Nanobody variants against MPN domain-containing protein

The target is MPN domain-containing protein: MVQMKQEFIEEMVAHAKADLPNECCGILAGPDGKVMKVYRMSNVEASPFRFVMDPGELVQIDTEAGENGWELLAIYHSHTRSEAYPSDTDVRIAGGTAGLWPDVRYVLVSLMDMDDPSVRIFDITNDVVTEEPLEVV

The starting nanobody, numbered sequentially rather than by an antibody scheme: QVQLQESGGGLVQAGGSLRLSCAASGYTFNILFMGWYRQAPGKEREFVAAILGERSKYYADSVKGRFTISRDNAKNTVYLQMNSLKPEDTAVYYCAANKFVRGEYVRYWGQGTQVTVSS

Co-folded model of the target and the binder:
Amino acid sequence: MVQMKQEFIEEMVAHAKADLPNECCGILAGPDGKVMKVYRMSNVEASPFRFVMDPGELVQIDTEAGENGWELLAIYHSHTRSEAYPSDTDVRIAGGTAGLWPDVRYVLVSLMDMDDPSVRIFDITNDVVTEEPLEVV
Amino acid sequence: QVQLQESGGGLVQAGGSLRLSCAASGYTFNILFMGWYRQAPGKEREFVAAILGERSKYYADSVKGRFTISRDNAKNTVYLQMNSLKPEDTAVYYCAANKFVRGEYVRYWGQGTQVTVSS
């Protein structure tokens, strides 16, 4: 279960807006399922339709999180024109990472309604999407 | 392409230990995760362990506390230390790696190494 303060939701939304027209991506990290930091990442594809994380940035983030005793809890990315639900492309990307990263969660930020952004969290395992409650603490 | 070669499998008595190795060769740039799956006769291949870079480690519940994954990036090699082995751990163990290719992560598999745990 991933838990976070409202400020981290707001940071992901701010990142998503800043990267328009492209999808943004990043990592949520912290101890014991509690988010302590949002790490913004470069979207290697620079695309409004999909995202790909930079492998070097991910390793750097993992190193920094380790110095704080934190785990990598979730990958987040944004949808610029669609709902906060994983697309077929998102599921394929997760299959590449989730096969060797079983505990990671996927957070989707939708900017389909710029005045009311939506944030939802999912498990994606063996191409099966399961929505989980996002616990704001 | 990436080639993965496992070694270290064999026959061991219950309660014993084995250390598996997997070396990656070929175009190994941007290998992000390395890890292990296993497949017992008549069962689907299941996740065992993975490591991101050299630090973050992930384990299946059935092996937590008994298995330890580690990685030497200079050698492009991942290791699985298997302690307190049980007959239920008997399987072919496959090395796996995720590499960044053309904007996607592609998974590569080794040919597998047999681990047999006898009573």
């Amino acid at each position: 279960m991933v838990q976070m303060k409202q400020e981290f939701i707001e940071e992901m939304v701010a990142h998503a807006k800043a990267d328009l027209p492209n999808e943004c991506c990043g990592i949520l990290a912290g101890p014991d399922g509690k988010v302590m930091k949002v790490y913004r990442m470069s979207n290697v594809e620079a695309s409004p339709f999909r995202f790909v994380m930079d492998p070097g940035e991910l390793v750097q983030i993992d190193t920094e999180a380790g110095e704080n005793g934190w785990e990598l809890l979730a990958i987040y990315h944004s949808h610029t024109r669609s709902e906060a639900y994983p697309s077929d492309t998102d599921v394929r990307i997760a299959g590449g990472t989730a096969g060797l990263w079983p505990d990671v969660r996927y957070v989707l930020v939708s900017l389909m309604d710029m005045d009311d952004p939506s944030v939802r969290i999912f498990d994606i395992t063996n191409d099966v999407v399961t929505e989980e409650p996002l616990e704001v603490v | 392409q990436v080639q993965l070669q496992e070694s270290g499998g064999g026959l061991v008595q219950a309660g014993g230990s084995l250390r598996l190795s997997c070396a990656a060769s070929g175009y190994t740039f941007n290998i992000l995760f390395m890890g292990w799956y296993r497949q017992a006769p008549g069962k689907e291949r299941e996740f065992v362990a993975a490591i991101l870079g050299e630090r973050s480690k992930y384990y299946a519940d059935s092996v937590k506390g008994r298995f330890t994954i580690s990685r030497d990036n200079a050698k492009n090699t991942v290791y699985l230390q298997m302690n307190s082995l049980k007959p239920e751990d008997t399987a072919v163990y496959y090395c796996a790696a995720n590499k960044f290719v053309r904007g996607e992560y592609v998974r590569y598999w080794g040919q597998g190494t047999q681990v047999t745990v006898s009573s």

All structures and outcomes here are computed predictions, and none has been tested at the bench.

1. The first trial makes two mutations in the nanobody's CDR3, F100L and Y105F. The starting design cannot be placed reliably on the target, so there are no contacts to assign to F100 or Y105. The pair is expected to enhance affinity, and this variant becomes the parent, the design on which further mutations are made. It has a defined binding mode, with binder L100 against target V52 and P55, and binder F105 against target M53, G96 and T97. Both patches offer mostly nonpolar surface, which plausibly suits a compact leucine and a ring without a hydroxyl. Since the mutations arrive together, neither can claim the gain alone.

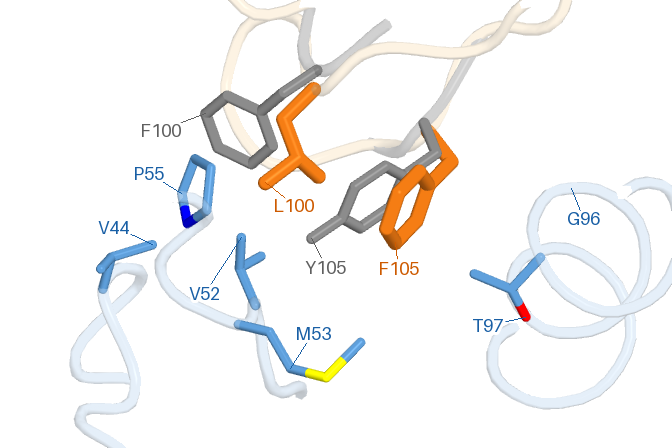
F100L and Y105F, with old side chains in gray, new ones in orange, and target residues including V52, M53, P55, G96 and T97 in blue. These views use one predicted model apiece and draw its polar contacts as dashes; the description keeps to bonds found in a majority of the models.

2. Y58F removes the hydroxyl from a CDR2 tyrosine that rests against target W101 and P102. The predicted effect is negative, so the parent stays. The variant has no dependable placement on the target. Phenylalanine keeps the aromatic ring, so ring packing alone does not explain the loss. A reasonable inference is that the hydroxyl supplies a polar interaction that helps position the side chain.

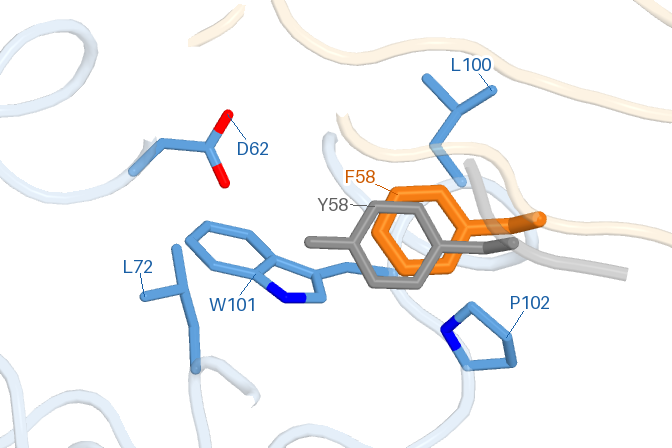
Y58F shown with target D62, L72, L100, W101 and P102.

3. G103D and E104D put consecutive aspartates into CDR3. In the parent, G103 makes a backbone hydrogen bond to target R50, while E104 forms salt bridges with target R50 and R92. This combination is expected to reduce affinity and is not kept. The modelled complex is too uncertain to show new contacts. Extra negative charge can look attractive beside arginines, but geometry matters too: aspartate has less reach than glutamate, and it allows fewer backbone conformations than glycine. Either could be the problem.

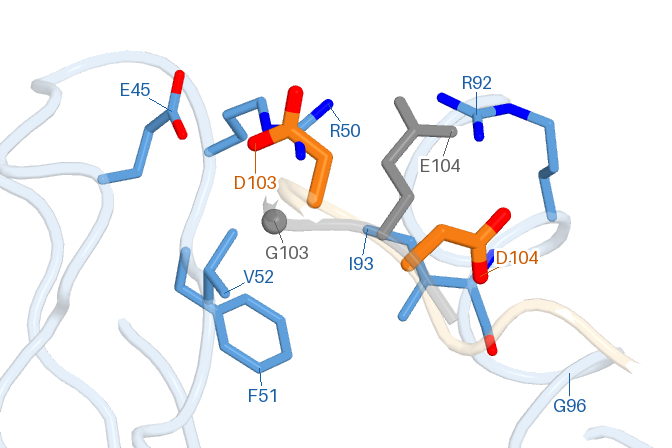
G103D and E104D overlaid on the parent's pose, near target E45, R50, V52, R92 and I93.

4. G35A adds a methyl group at the end of CDR1, where the glycine only grazes target L100. The mutation is predicted to be severely damaging, and glycine is retained. No convincing binding mode remains. A faint contact need not mean there is room to spare, and the absence of a side chain here may be what leaves space for the target's leucine or lets neighboring binder residues settle around it.

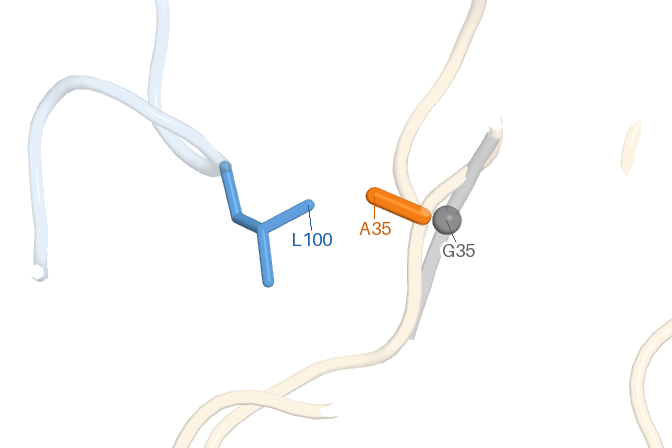
G35A superimposed on the parent's pose beside target L100.

5. This trial combines F33L in CDR1 with R55T in CDR2. The parent's F33 lies against target L100 and W101, and its R55 against target G66. The predicted effect is strongly negative, leaving the parent unchanged. With the nanobody no longer reliably positioned, the new contacts are unknown. Leucine may cover the hydrophobic L100 and W101 surface less well than a broad, flat ring, although the short, branched threonine at 55 could also contribute.

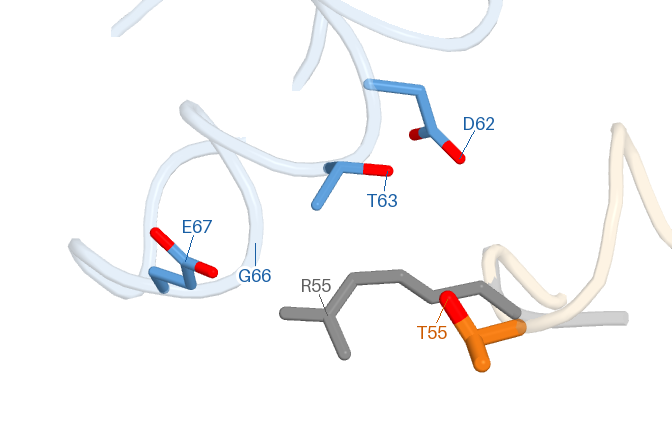
R55T overlaid on the parent's pose, with target D62, T63, G66 and E67.

6. G103W and E104Q return to the CDR3 glycine that hydrogen bonds through the backbone to target R50 and the glutamate that pairs with target R50 and R92. Together they are predicted to be damaging, and neither is carried forward. The prediction gives no trustworthy interface. Glutamine has about the reach of glutamate but lacks its charge, so it cannot form the salt bridges. Tryptophan meanwhile puts great bulk where there was no side chain. Lost attraction, a strained loop, or both could account for the result.

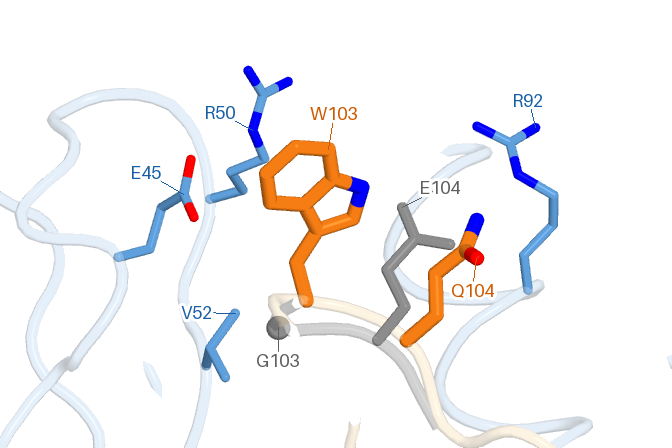
G103W and E104Q with target E45, R50, V52 and R92.

7. Y58M replaces the CDR2 ring that contacts target W101 and P102, while E104Y replaces the CDR3 acid that engages target R50 and R92. The pair is expected to reduce affinity sharply, so the parent stands. Where this variant would sit is unresolved. Methionine is a flexible substitute with neither ring nor hydroxyl, and tyrosine offers the arginines no negative charge, so the mutations probably weaken two separate parts of the interface at once.

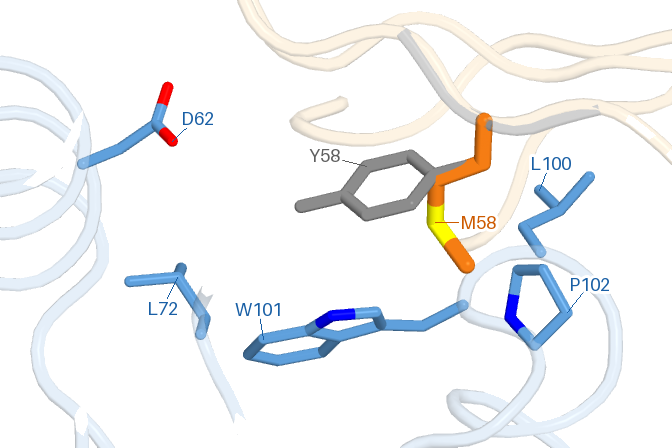
Y58M placed on the parent's pose, among target D62, L72, L100, W101 and P102.

8. R55H in CDR2 and R102Y in CDR3 exchange two arginines for rings. Binder R55 touches target G66, and binder R102 only brushes target R50. The predicted effect is strongly positive, and this variant becomes the parent. H55 now lies along a target helix, contacting D62, T63 and G66. Y102 makes a hydrogen bond to target E45 and a backbone hydrogen bond to R50. Elsewhere, binder Y37 gains contact with target L100 and binder E104 with target I93, while binder G103 loses its bond to R50 and binder F105 its contact with G96. Histidine may fit the helix better, and removing a positive charge beside R50 may relieve repulsion, but the trial does not separate these effects.

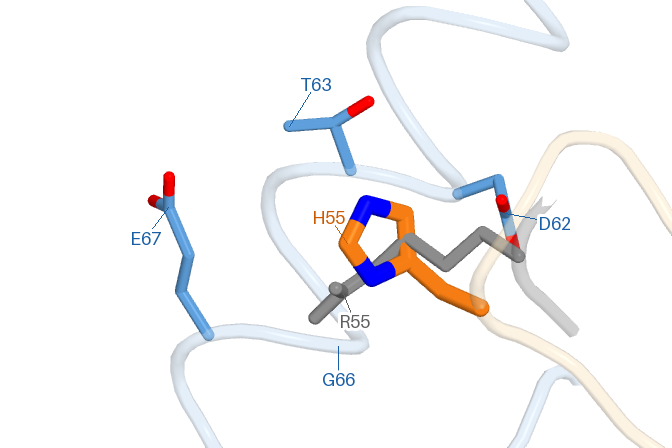
R55H alongside target D62, T63, G66 and E67.

9. L52D in CDR2 and L100I in CDR3 change two binder leucines, which contact target D62 and P55 respectively. This variant is predicted to be highly damaging and is set aside. It has no well-defined position on the target. Aspartate at 52 would bring a negative charge close to D62 while removing nonpolar surface, which is a likely source of trouble. Isoleucine branches closer to the backbone than leucine and may also fit differently against P55, though its own effect is unknown.

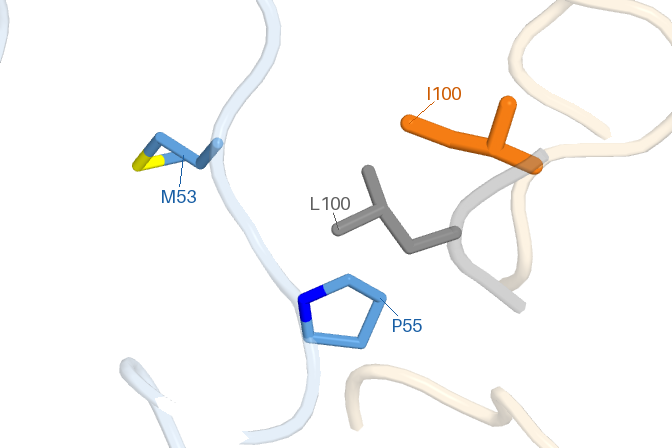
Binder L100I superimposed on the parent's pose, next to target M53 and P55.

10. F33S shrinks the CDR1 residue that covers target L100 and W101, and L52E changes the CDR2 leucine beside target D62. The mutations are expected to reduce affinity greatly, and the parent is kept. Again there is no reliable complex to inspect. Serine can replace little of a phenyl ring's hydrophobic surface, and glutamate would face the same like-charge problem as aspartate. Both acids at 52 fare badly, which fits repulsion from D62, but each comes with a second mutation.

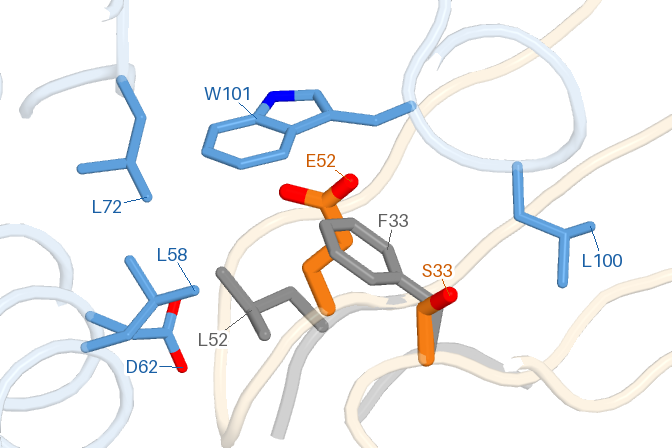
F33S and L52E overlaid on the parent's pose, with target L58, D62, L72, L100 and W101.

11. Y102K and F105H alter two CDR3 aromatics. In the parent, Y102 has a hydrogen bond to target E45 and a backbone one to R50, and F105 sits against target T97. The predicted effect is strongly negative, so both aromatics stay. K102 keeps the backbone bond but loses the one to E45, while H105 touches target G96 and T97 and hydrogen bonds to T97. Binder H55 gains a backbone hydrogen bond to target D62, but binder Y37 and E104 lose their contacts with target L100 and I93 respectively. The new hydrogen bonds apparently do not compensate. Lysine restores a positive charge near R50, and histidine may be too polar for the site at 105.

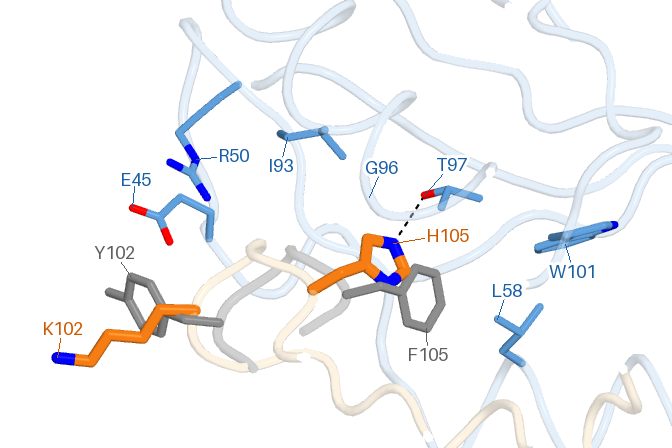
Y102K and F105H with target residues including E45, R50, G96, T97 and W101.

12. Y58I and E104D shorten side chains in CDR2 and CDR3. In this parent, Y58 contacts target W101 and P102 and also hydrogen bonds to W101, while E104 pairs with target R92 and leans on I93. The combination is expected to reduce affinity and is dropped. I58 still touches both target residues but makes no hydrogen bond, and D104 keeps the salt bridge without the I93 contact. Elsewhere, binder Y102 loses its bond to target E45, binder H55 gains a backbone bond to D62, and binder F105 regains G96. Tyrosine and glutamate each seem to do a polar job and a packing job, and each replacement does only one.

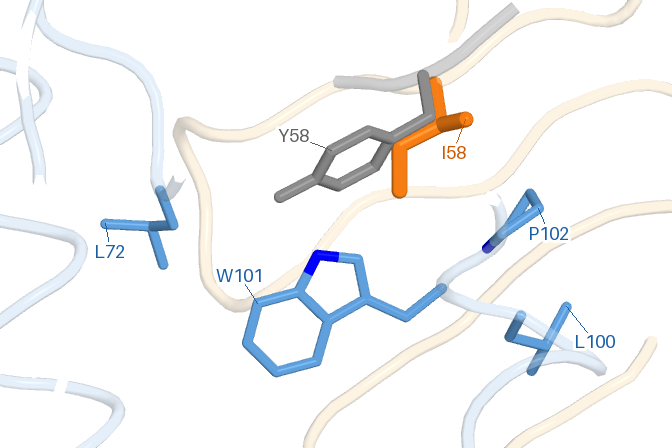
Y58I beside target L72, L100, W101 and P102.

13. R107L changes a single residue near the end of CDR3, where the arginine contacts target G99. It is predicted to be advantageous, and the variant becomes the parent. L107 rests against target L100, joining the binder side chains already gathered there. A nonpolar leucine probably suits that environment better than a long, charged arginine. Binder Y102 loses its hydrogen bond to target E45 even as the design improves, which suggests that this bond is dispensable.

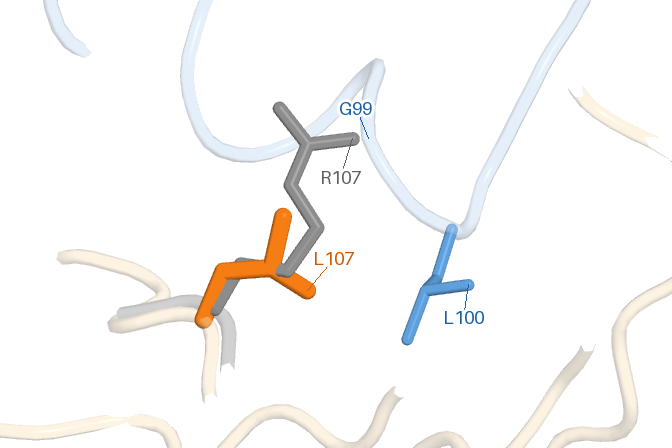
R107L with target G99 and L100.

14. L52K in CDR2 is paired with F105S in CDR3. The parent's L52 touches target L58 and D62, and its F105 touches target T97 and W101. These mutations are predicted to be very damaging and are not adopted. The nanobody shifts on the target, bringing K52 to target W101 and S105 to target I93. Binder F29 picks up target P55 and G56, and binder L32 moves from P55 to L58. Framework residues Y37 and F47 both lose target L100. Lysine forms no salt bridge with D62 despite the opposite charge, and the shift suggests that one or both of the original hydrophobic residues help hold the nanobody in register.

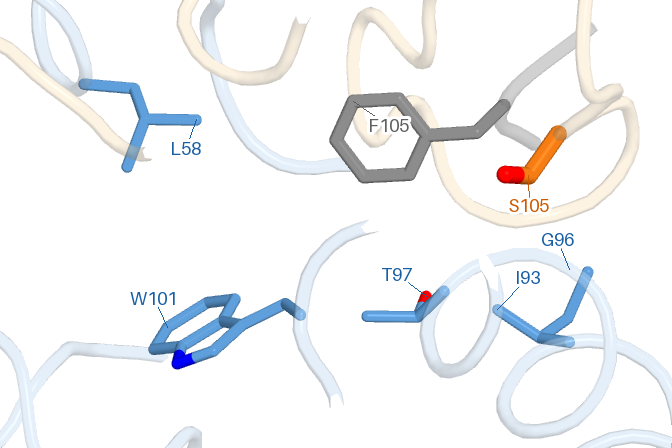
F105S among target L58, I93, G96, T97 and W101.

15. L52F enlarges the CDR2 residue next to target L58 and D62, while E104N replaces the CDR3 glutamate that bridges to target R92 and contacts I93. The pair is expected to reduce affinity substantially, so the parent remains. F52 keeps the leucine's contacts and also reaches target L72, but N104 only skims R92 and I93, and binder H55 loses target T63. The missing salt bridge is a plausible cause. The larger ring could also be displacing H55, so its extra contact cannot be read as a benefit.

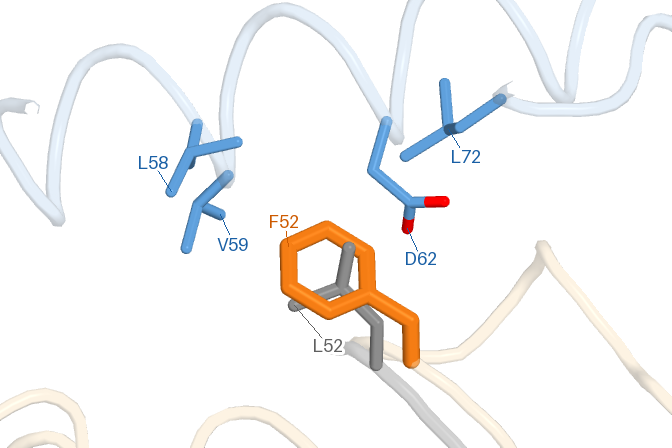
L52F shown with target L58, V59, D62 and L72.

The best design overall is the variant from trial 13, which carries R55H, F100L, R102Y, Y105F and R107L. Its interface is modelled with confidence, and the combined mutations are expected to enhance affinity greatly over the start.

Its sequence is: QVQLQESGGGLVQAGGSLRLSCAASGYTFNILFMGWYRQAPGKEREFVAAILGEHSKYYADSVKGRFTISRDNAKNTVYLQMNSLKPEDTAVYYCAANKLVYGEFVLYWGQGTQVTVSS

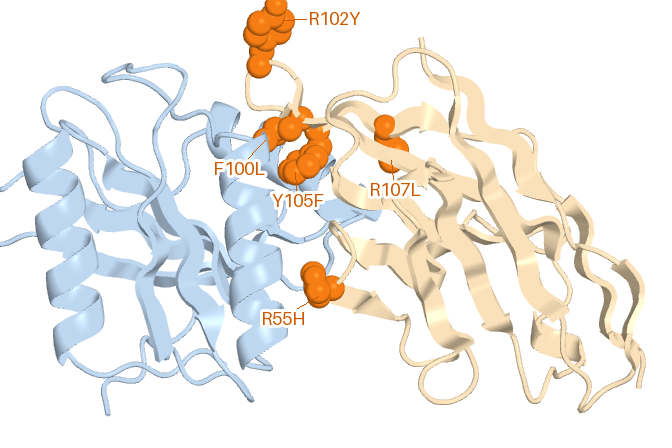
The final complex, with the target in pale blue, the nanobody in pale orange, and side chains that differ from the start as orange spheres.

The predictions favor a binder that builds a hydrophobic pocket around target L100 and covers the adjacent W101 and P102. Binder F33, Y37, F47, A50, A96, N98 and L107 all contact that leucine, so the framework matters alongside the loops, with Y37 also hydrogen bonding to the backbone of target G99. The clearest preferences come from single mutations in this region: glycine over alanine at 35, tyrosine over phenylalanine at 58, and leucine over arginine at 107.

The other preferences rest on paired mutations and are less certain. Along the target helix bearing D62, the predictions favor leucine at binder position 52 and histidine at 55, with binder S56 hydrogen bonding to D62. In CDR3 they favor leucine at 100 against target M53 and P55, an uncharged tyrosine at 102 beside R50, glycine at 103, and phenylalanine at 105 against T97 and W101. Glutamate at 104 offers both the charge to pair with target R92 and the length to reach I93.

The changes to avoid, on these predictions, are charged residues at binder position 52, positive charge at 102, smaller polar residues at 105, loss of the ring at 33 or the hydroxyl at 58, a shorter or neutral residue at 104, and added bulk at glycines 35 and 103.